# Minibinder variants against a Flavobacteriaceae GOLD domain-containing protein

Target, a GOLD domain-containing protein from Flavobacteriaceae: MKKLFFFVFILYSFWSCSLGDDTDSFNYEFVPIENVTIADTLVLDAVHTVVYSYYRPTSCHGFHDLYYSAEDNERTVAVINAVYDNSDCEPLEENSDNLIERTFNFKPLNTGTYVFKFWQGLDENDEDQYLVFEIPVED

Starting minibinder: ESKILKYFEKYSPEEAIEIIKDYLKEFGEVPKGDYILKANEDYRLYVNDNGYITTIVGGVLVDFENADEFAEFLKDDEDLQEFLDEELEDELN

A model of the two together, with the target as the first chain:
Amino acid sequence: MKKLFFFVFILYSFWSCSLGDDTDSFNYEFVPIENVTIADTLVLDAVHTVVYSYYRPTSCHGFHDLYYSAEDNERTVAVINAVYDNSDCEPLEENSDNLIERTFNFKPLNTGTYVFKFWQGLDENDEDQYLVFEIPVED
Amino acid sequence: ESKILKYFEKYSPEEAIEIIKDYLKEFGEVPKGDYILKANEDYRLYVNDNGYITTIVGGVLVDFENADEFAEFLKDDEDLQEFLDEELEDELN
């Protein structure tokens, strides 16, 4: 039985990690992925590097982690930033100086075709958009 | 002599994951329906509401459809065993 994965349209300003001491507070925010590089075919049990990029939205955004969710043959990936409370946050232009490139290493344990879905933000109907890659894993 | 391996020998893999999952909720905030055990950039354990398990092991992301797959992988991965033994030390005793 397949379950549909939805990024619920929740303003993420309320799922925050309270630091609980004299440090800055912050909130989590999903940031749209700009580009992805992934091999056309993966090899079973081998390590593959996936390259992704996103534009840093403001001077208060920092990389926190990747959201990664697996269900059946689908793999959903999204970037999570920590957004620190700061009175001097500056919006950043979408140019090469503000393009953050990162990687993750992936090792498939099963053959078959994986569907990688990289979250690219919301469309005009507030629905999730994805870069989608159908990648076979061969023996 | 890994303590986490003894849990997976004493309990079925599914039971062992359910026990660990309760401890994961206590270690941090996660997105709704998600659980995370974080140690460092190279090691993480994540168990979602659908029973899928994702790890980062030595900086490599590996996912599992169920507890049996995870248990089989765990038997052969001494670094993952050490990570879990250290992070769940009090809970495994």

All structures and effects on binding described here were computed, and none was tested experimentally.

## Step 1: Tyr46 to Gln

The model suggested that changing binder Tyr46 to Gln left affinity for the target much higher than in the starting design. On the binder's third strand, the tyrosine had only grazed target Tyr68, whereas glutamine hydrogen-bonded to that residue's backbone. Binder Asn50 also gained a hydrogen bond to the backbone of target Ala70, while binder Tyr52 lost one to target Asp72.

A flexible amide probably suited the exposed backbone of this target strand better than a bulky ring. The variant became the parent, the best design so far and the basis for further changes.

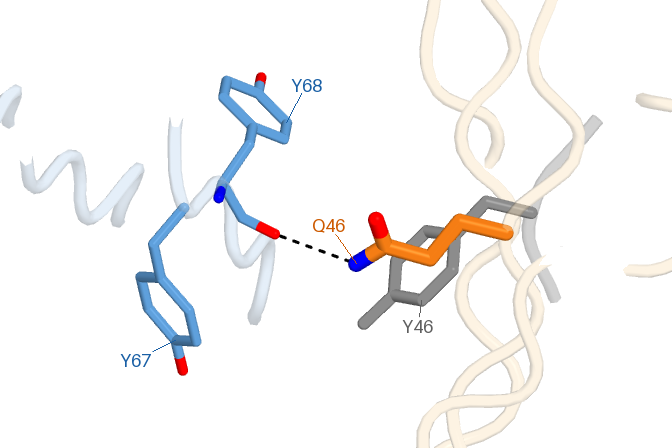
Binder Tyr46 (gray) changed to Gln (orange), with target Tyr67 and Tyr68 in blue. The close-ups each come from a single predicted structure, whose polar contacts are dashed; the text follows the consensus of the predictions, so the two can differ.

## Step 2: Asp34 to Leu

Compared with the parent, Asp34 to Leu in the binder produced much looser predicted binding. The aspartate, on the second strand, had made marginal contact with target Tyr67, and leucine found no stable partner. The binder shifted on the target: its Asn48 replaced its Asn50 in bonding to the backbone of target Ala70, and its Tyr52 settled against target Asp72.

Little direct contact was lost at position 34, so the shift may have been responsible. The parent was kept.

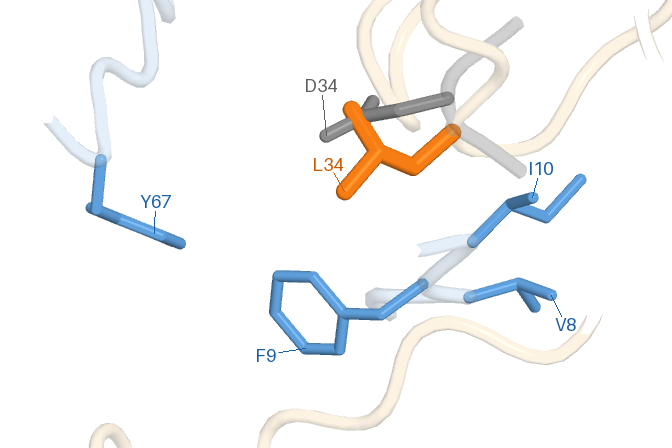
Binder Asp34 to Leu, shown with target Val8, Phe9, Ile10 and Tyr67.

## Step 3: Asp63 to Gly

Predicted affinity following the change of binder Asp63 to Gly turned out much lower. From the fifth strand, aspartate had hydrogen-bonded to target Tyr68, rested against Ala70 and Arg75, and formed a salt bridge with that arginine. Glycine hardly reached any of them.

The binder moved, bringing its Val30 against target Ile80 and its Pro31 against target Tyr28 and Glu29. It lost hydrogen bonds to the backbone of target Ala70 and Asp72, and its Leu61 left target Phe106. Asp63 appeared to anchor the binder's position, although glycine may also have loosened the strand. The change was dropped.

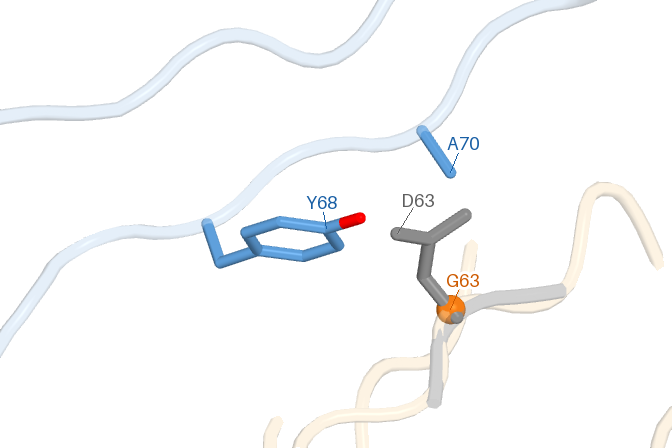
Binder Asp63 to Gly near target Tyr68 and Ala70, with the parent superimposed on the new pose.

## Step 4: Val62 to Trp

The modeled effect of binder Val62 to Trp on binding was negative. Both side chains lay against target Lys107 and Leu109 from the fifth strand, so the contacts did not explain the loss. Valine's preference for strands may have mattered, and the larger ring found no new partner. Val62 stayed.

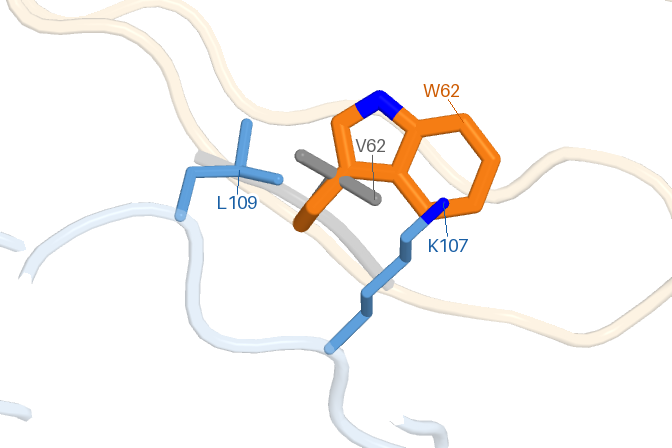
Binder Val62 to Trp beside target Lys107 and Leu109.

## Step 5: Leu61 to Val

With Leu61 changed to Val on the binder, computed affinity roughly matched the parent's. This fifth-strand residue kept its backbone hydrogen bonds with target Asn105 and Lys107, and its packing against target Tyr68 and Phe106. Valine also touched Asn105, while binder Gly59 lost its backbone hydrogen bond to that residue.

A smaller aliphatic side chain seemed sufficient to cover the aromatic patch while the strands remained paired. The parent retained Leu61.

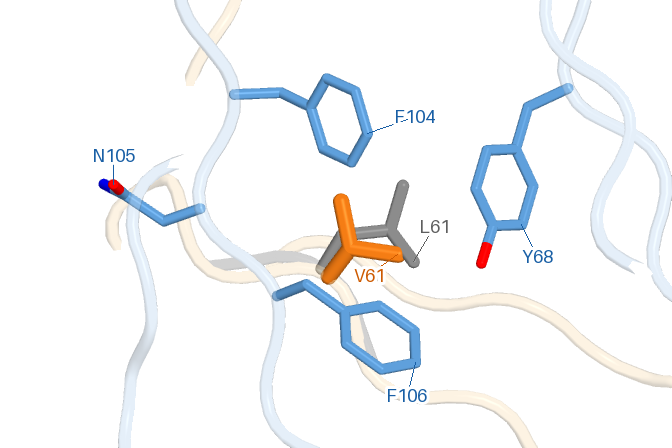
Binder Leu61 to Val among target Tyr68, Phe104, Asn105 and Phe106.

## Step 6: Asp34 to Ile, Arg44 to Leu and Phe73 to Tyr

The model suggested that binder Asp34 to Ile, Arg44 to Leu and Phe73 to Tyr together left affinity far lower than before. Target Asp65 lost its salt bridges with both Arg44, on the binder's third strand, and binder Lys38. Neither Ile34 nor Leu44 made a lasting contact, although Tyr73, on the third helix, sat more firmly against target Leu109 than phenylalanine had.

The binder shifted, and its N-terminal residues reached target Phe30, Tyr67 and Asp128. Leaving Asp65 without its positive partners was a plausible cost, but no single change could be blamed. None was kept.

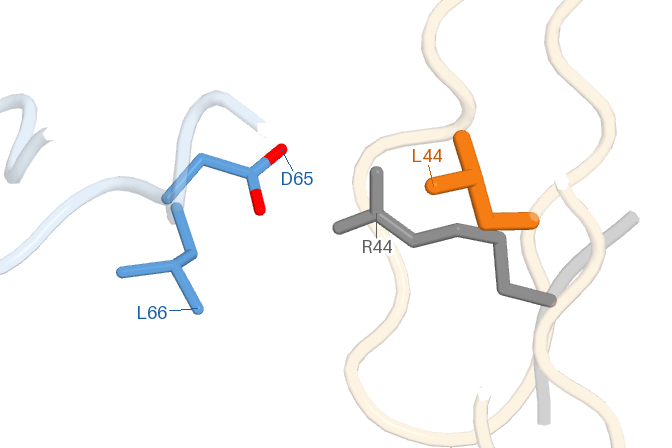
Binder Arg44 to Leu, with target Asp65 and Leu66.

## Step 7: Asn50 to Lys

Asn50 to Lys in the binder produced predicted binding about equivalent to the parent's. This loop residue exchanged its hydrogen bond to the backbone of target Ala70 for packing and a salt bridge with target Glu71. Binder Asn48 took over the bond to Ala70, which may have helped even out the exchange. The parent was unchanged.

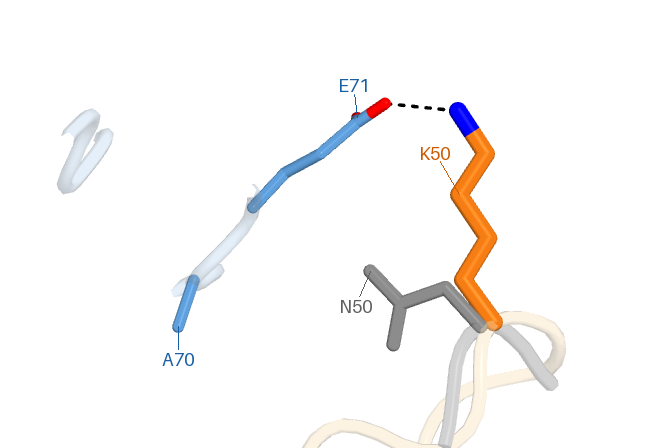
Binder Asn50 to Lys beside target Ala70 and Glu71.

## Step 8: Asp34 to Leu, Asn48 to Gln and Glu91 to Phe

Computed affinity following binder Asp34 to Leu, Asn48 to Gln and Glu91 to Phe turned out higher. On the third strand, Asn48 had only brushed target Ser69 and Ala70. The longer glutamine lay against Ser69 and hydrogen-bonded to the Ala70 backbone. Binder Leu34 now packed against target Tyr67, while position 91, on the fourth helix, had no persistent target contact before or after.

Leu34 alone had been strongly unfavorable in step 2, so its effect apparently depended on the rest of the binder. The extra reach of Gln48 may have helped, but it was not tested separately. All three changes entered the new parent.

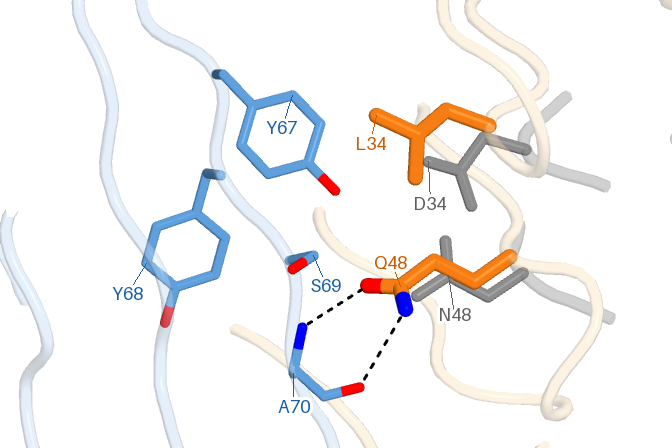
Binder Asn48 to Gln and Asp34 to Leu along target Tyr67, Tyr68, Ser69 and Ala70.

## Step 9: Leu34 to Asn

The predicted effect of binder Leu34 to Asn on binding was roughly neutral. Leucine's packing against target Tyr67 gave way to glancing contact with Tyr67 and Tyr68. The pose shifted, and binder Gln48 gained a hydrogen bond to target Ser69. Either the leucine contributed little or the new bond made up for it. Leu34 remained in the parent.

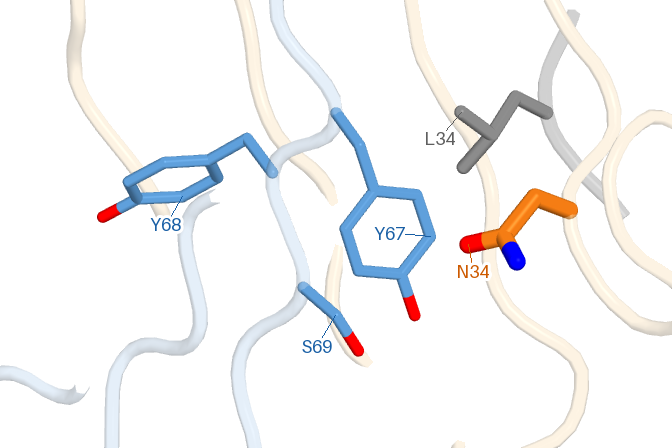
Binder Leu34 to Asn, with target Tyr67, Tyr68 and Ser69.

## Step 10: Lys38 to His, Asn50 to Tyr and Val62 to Glu

With Lys38 to His, Asn50 to Tyr and Val62 to Glu on the binder, predicted affinity decreased sharply relative to the parent. The variant could not be placed reliably on the target, so its contacts were unknown.

In the parent, second-strand Lys38 had paired with target Asp65, Asn50 had bonded to the backbone of target Ala70, and Val62 had rested on target Lys107 and Leu109. A mostly neutral histidine, a bulky loop residue or a charge beside Leu109 could each have interfered. The changes were discarded.

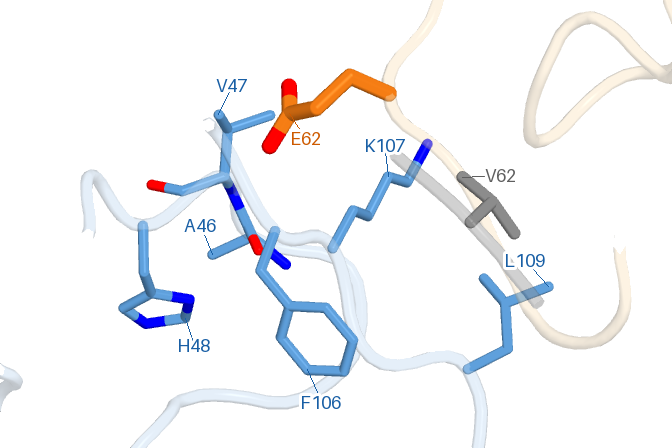
Binder Val62 to Glu, with the variant superimposed on the parent's pose near target Val47, Phe106, Lys107 and Leu109.

## Step 11: Thr54 to Ser

The model suggested that binder Thr54 to Ser left affinity about where it was. Either residue sat against target Tyr68 from the fourth strand, so threonine's extra methyl group seemed dispensable. The parent kept Thr54.

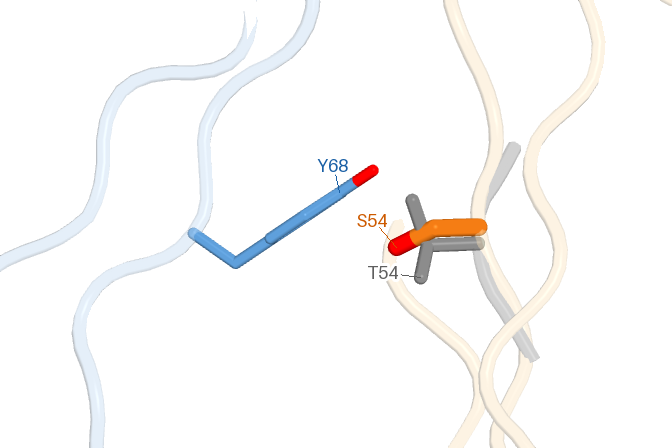
Binder Thr54 to Ser next to target Tyr68.

## Step 12: Pro31 to Ile

Compared with the parent, Pro31 to Ile in the binder produced tighter modeled binding. On the first strand, proline had touched target Tyr67, whereas isoleucine packed against target Ile80. Nearby, binder Lys32 met target Phe30, and binder Glu29 hydrogen-bonded to target His64, though it also approached the like charge of target Asp65. Packing was lost between binder Asp63 and target Arg75, and between binder Phe73 and target Leu109.

Isoleucine is hydrophobic and suits a strand better than proline, which may have let this segment settle against the target. The variant became the parent.

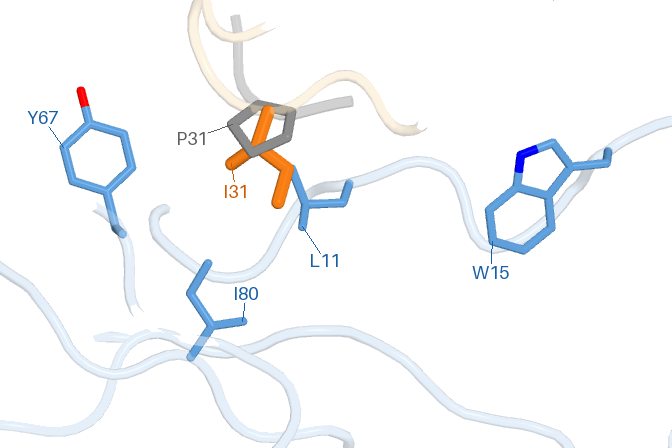
Binder Pro31 to Ile, shown with target Leu11, Trp15, Tyr67 and Ile80.

## Step 13: Glu29 to Lys, Glu41 to Pro and Asp63 to Ile

Predicted affinity following binder Glu29 to Lys, Glu41 to Pro and Asp63 to Ile turned out lower. Lys29 removed the like-charge pairing with target Asp65, kept a hydrogen bond to target His64, and lay against that histidine and target Tyr28. In a binder loop, Pro41 gave up the salt bridge with target Arg102. Ile63 touched target Arg75 and Phe106 but could not reproduce aspartate's polar bonds.

Hydrogen bonds to target Ser69 and Asn105 also disappeared, as did the contact of binder Thr54 with target Tyr68. The polar losses probably outweighed any relief at position 29, and the parent was kept.

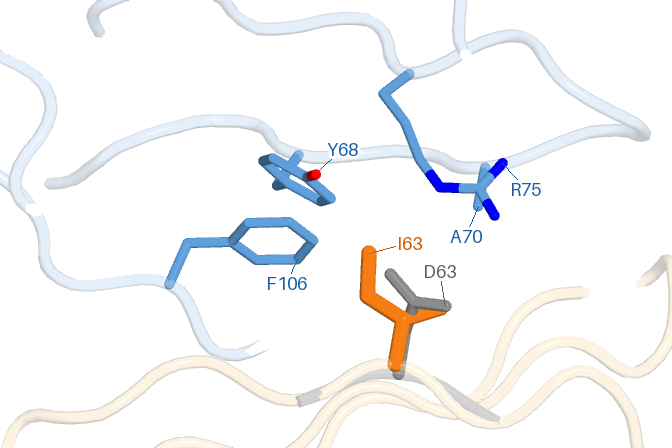
Binder Asp63 to Ile among target Tyr68, Ala70, Arg75 and Phe106.

## Step 14: Arg44 to Lys, Leu61 to His and Asp63 to Leu

The combined effect of binder Arg44 to Lys, Leu61 to His and Asp63 to Leu on computed binding was negative. Lys44 preserved the salt bridge with target Asp65. His61 maintained the backbone pairing and added a bond to the backbone of target Asn105, but traded contact with target Tyr68 for Phe104. Leu63 rested on target Ala70 and Arg75 without aspartate's hydrogen bond or salt bridge.

Binder Glu29 gained a hydrogen bond to target Tyr28, while binder Gln48, Gly59 and Val60 lost interactions with target Ser69, Asn105 and Lys107, respectively. The result again fitted a need for Asp63, without isolating it. Nothing was carried forward.

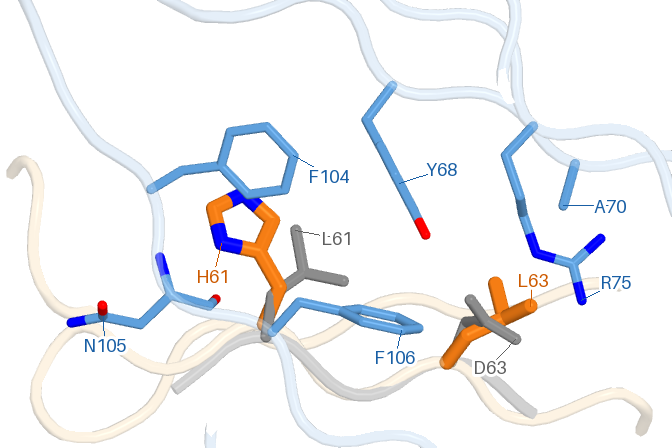
Binder Leu61 to His and Asp63 to Leu, with target Tyr68, Ala70, Arg75, Phe104, Asn105 and Phe106.

## Step 15: Glu29 to Leu, Glu41 to Lys and Asn50 to His

With Glu29 to Leu, Glu41 to Lys and Asn50 to His on the binder, expected affinity decreased relative to the parent. None of the new residues engaged the target consistently. This removed their predecessors' hydrogen bonds to target His64 and Ala70 and the salt bridge with target Arg102, which lysine might also have repelled. Binder Asp63 regained its packing against target Arg75, apparently too little to compensate. The variant was set aside.

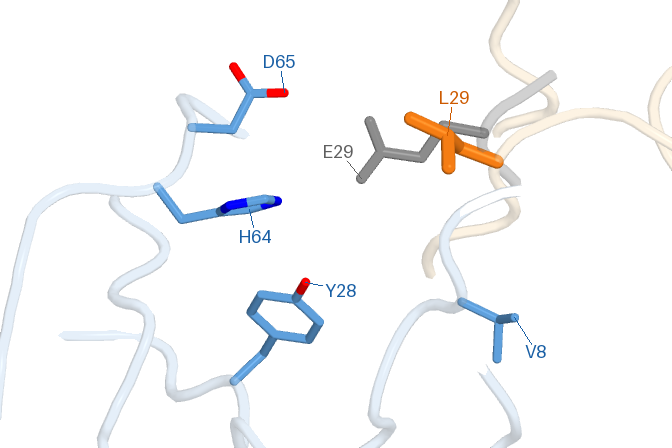
Binder Glu29 to Leu, shown with target Val8, Tyr28, His64 and Asp65.

## Step 16: Leu34 to Met, Tyr52 to Gln and Asp63 to Gly

The model suggested that binder Leu34 to Met, Tyr52 to Gln and Asp63 to Gly left affinity lower than before. Met34 reached target Ser69 as well as Tyr67. On the fourth strand, Gln52 still touched target Ala70 but lost tyrosine's contact with Glu71 and its bond to the Asp72 backbone. Gly63 lost hold of target Tyr68 and Arg75 and merely skimmed Leu109.

Binder Gln48 and Phe73 gained packing against target Ala70 and Leu109, while binder Ile31 and Lys32 left target Ile80 and Phe30. Given step 3, Gly63 probably contributed to the decline. The parent stood.

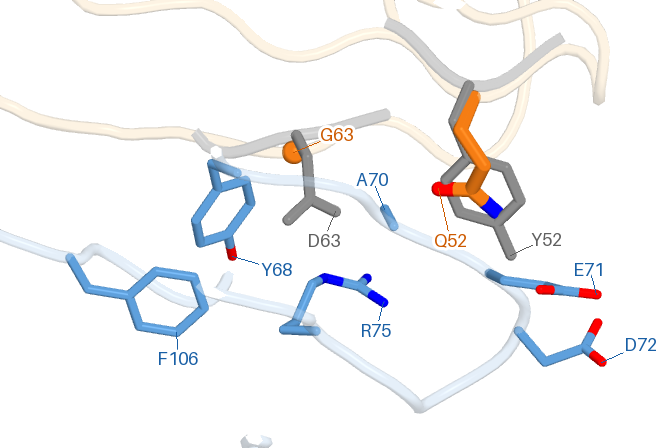
Binder Tyr52 to Gln and Asp63 to Gly, with target Tyr68, Ala70, Glu71, Asp72, Arg75 and Phe106.

## The resulting design

The best design was the variant from step 12, with predicted binding far stronger than at the start. It carried Pro31 to Ile, Asp34 to Leu, Tyr46 to Gln, Asn48 to Gln and Glu91 to Phe, and its interface was modeled with confidence.

Final sequence: ESKILKYFEKYSPEEAIEIIKDYLKEFGEVIKGLYILKANEDYRLQVQDNGYITTIVGGVLVDFENADEFAEFLKDDEDLQEFLDEELEDFLN

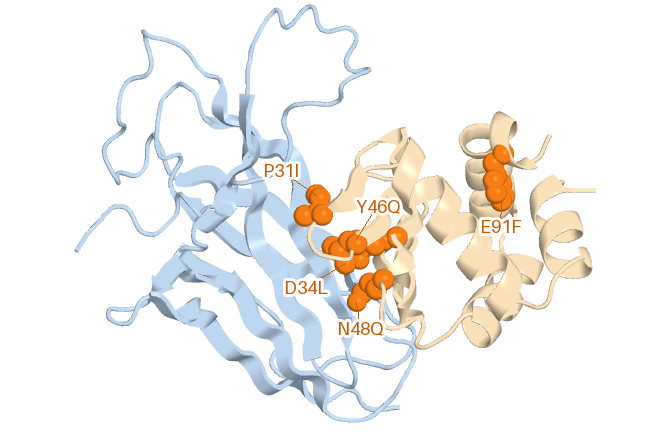
The final complex, with the target in pale blue, the binder in pale orange and side chains that differ from the start as orange spheres.

## What the predictions favored

The predictions favored binder side chains that hydrogen-bonded to the target's backbone between Tyr68 and Asp72. Gln46 had the clearest support, and Gln48, Asn50 and Tyr52 continued the pattern. The binder's fifth strand paired with target Asn105 and Lys107, with Leu or Val at position 61, Val in preference to Trp at 62, and hydrophobic Val60 and Phe64 alongside. Ile at binder position 31, facing target Ile80, was preferred to Pro.

The favored designs also matched the target's charges: binder Asp63 faced Arg75, binder Lys38 and Arg44 faced Asp65, and binder Glu41 faced Arg102. Only Asp63 was tested alone, and every variant that replaced it fared worse.

Binder position 54 tolerated Ser and position 50 tolerated Lys, while the preference at 34 depended on context. The predictions argued against trading salt bridges for hydrophobic contact, and against large aromatic side chains at binder positions 46 and 62.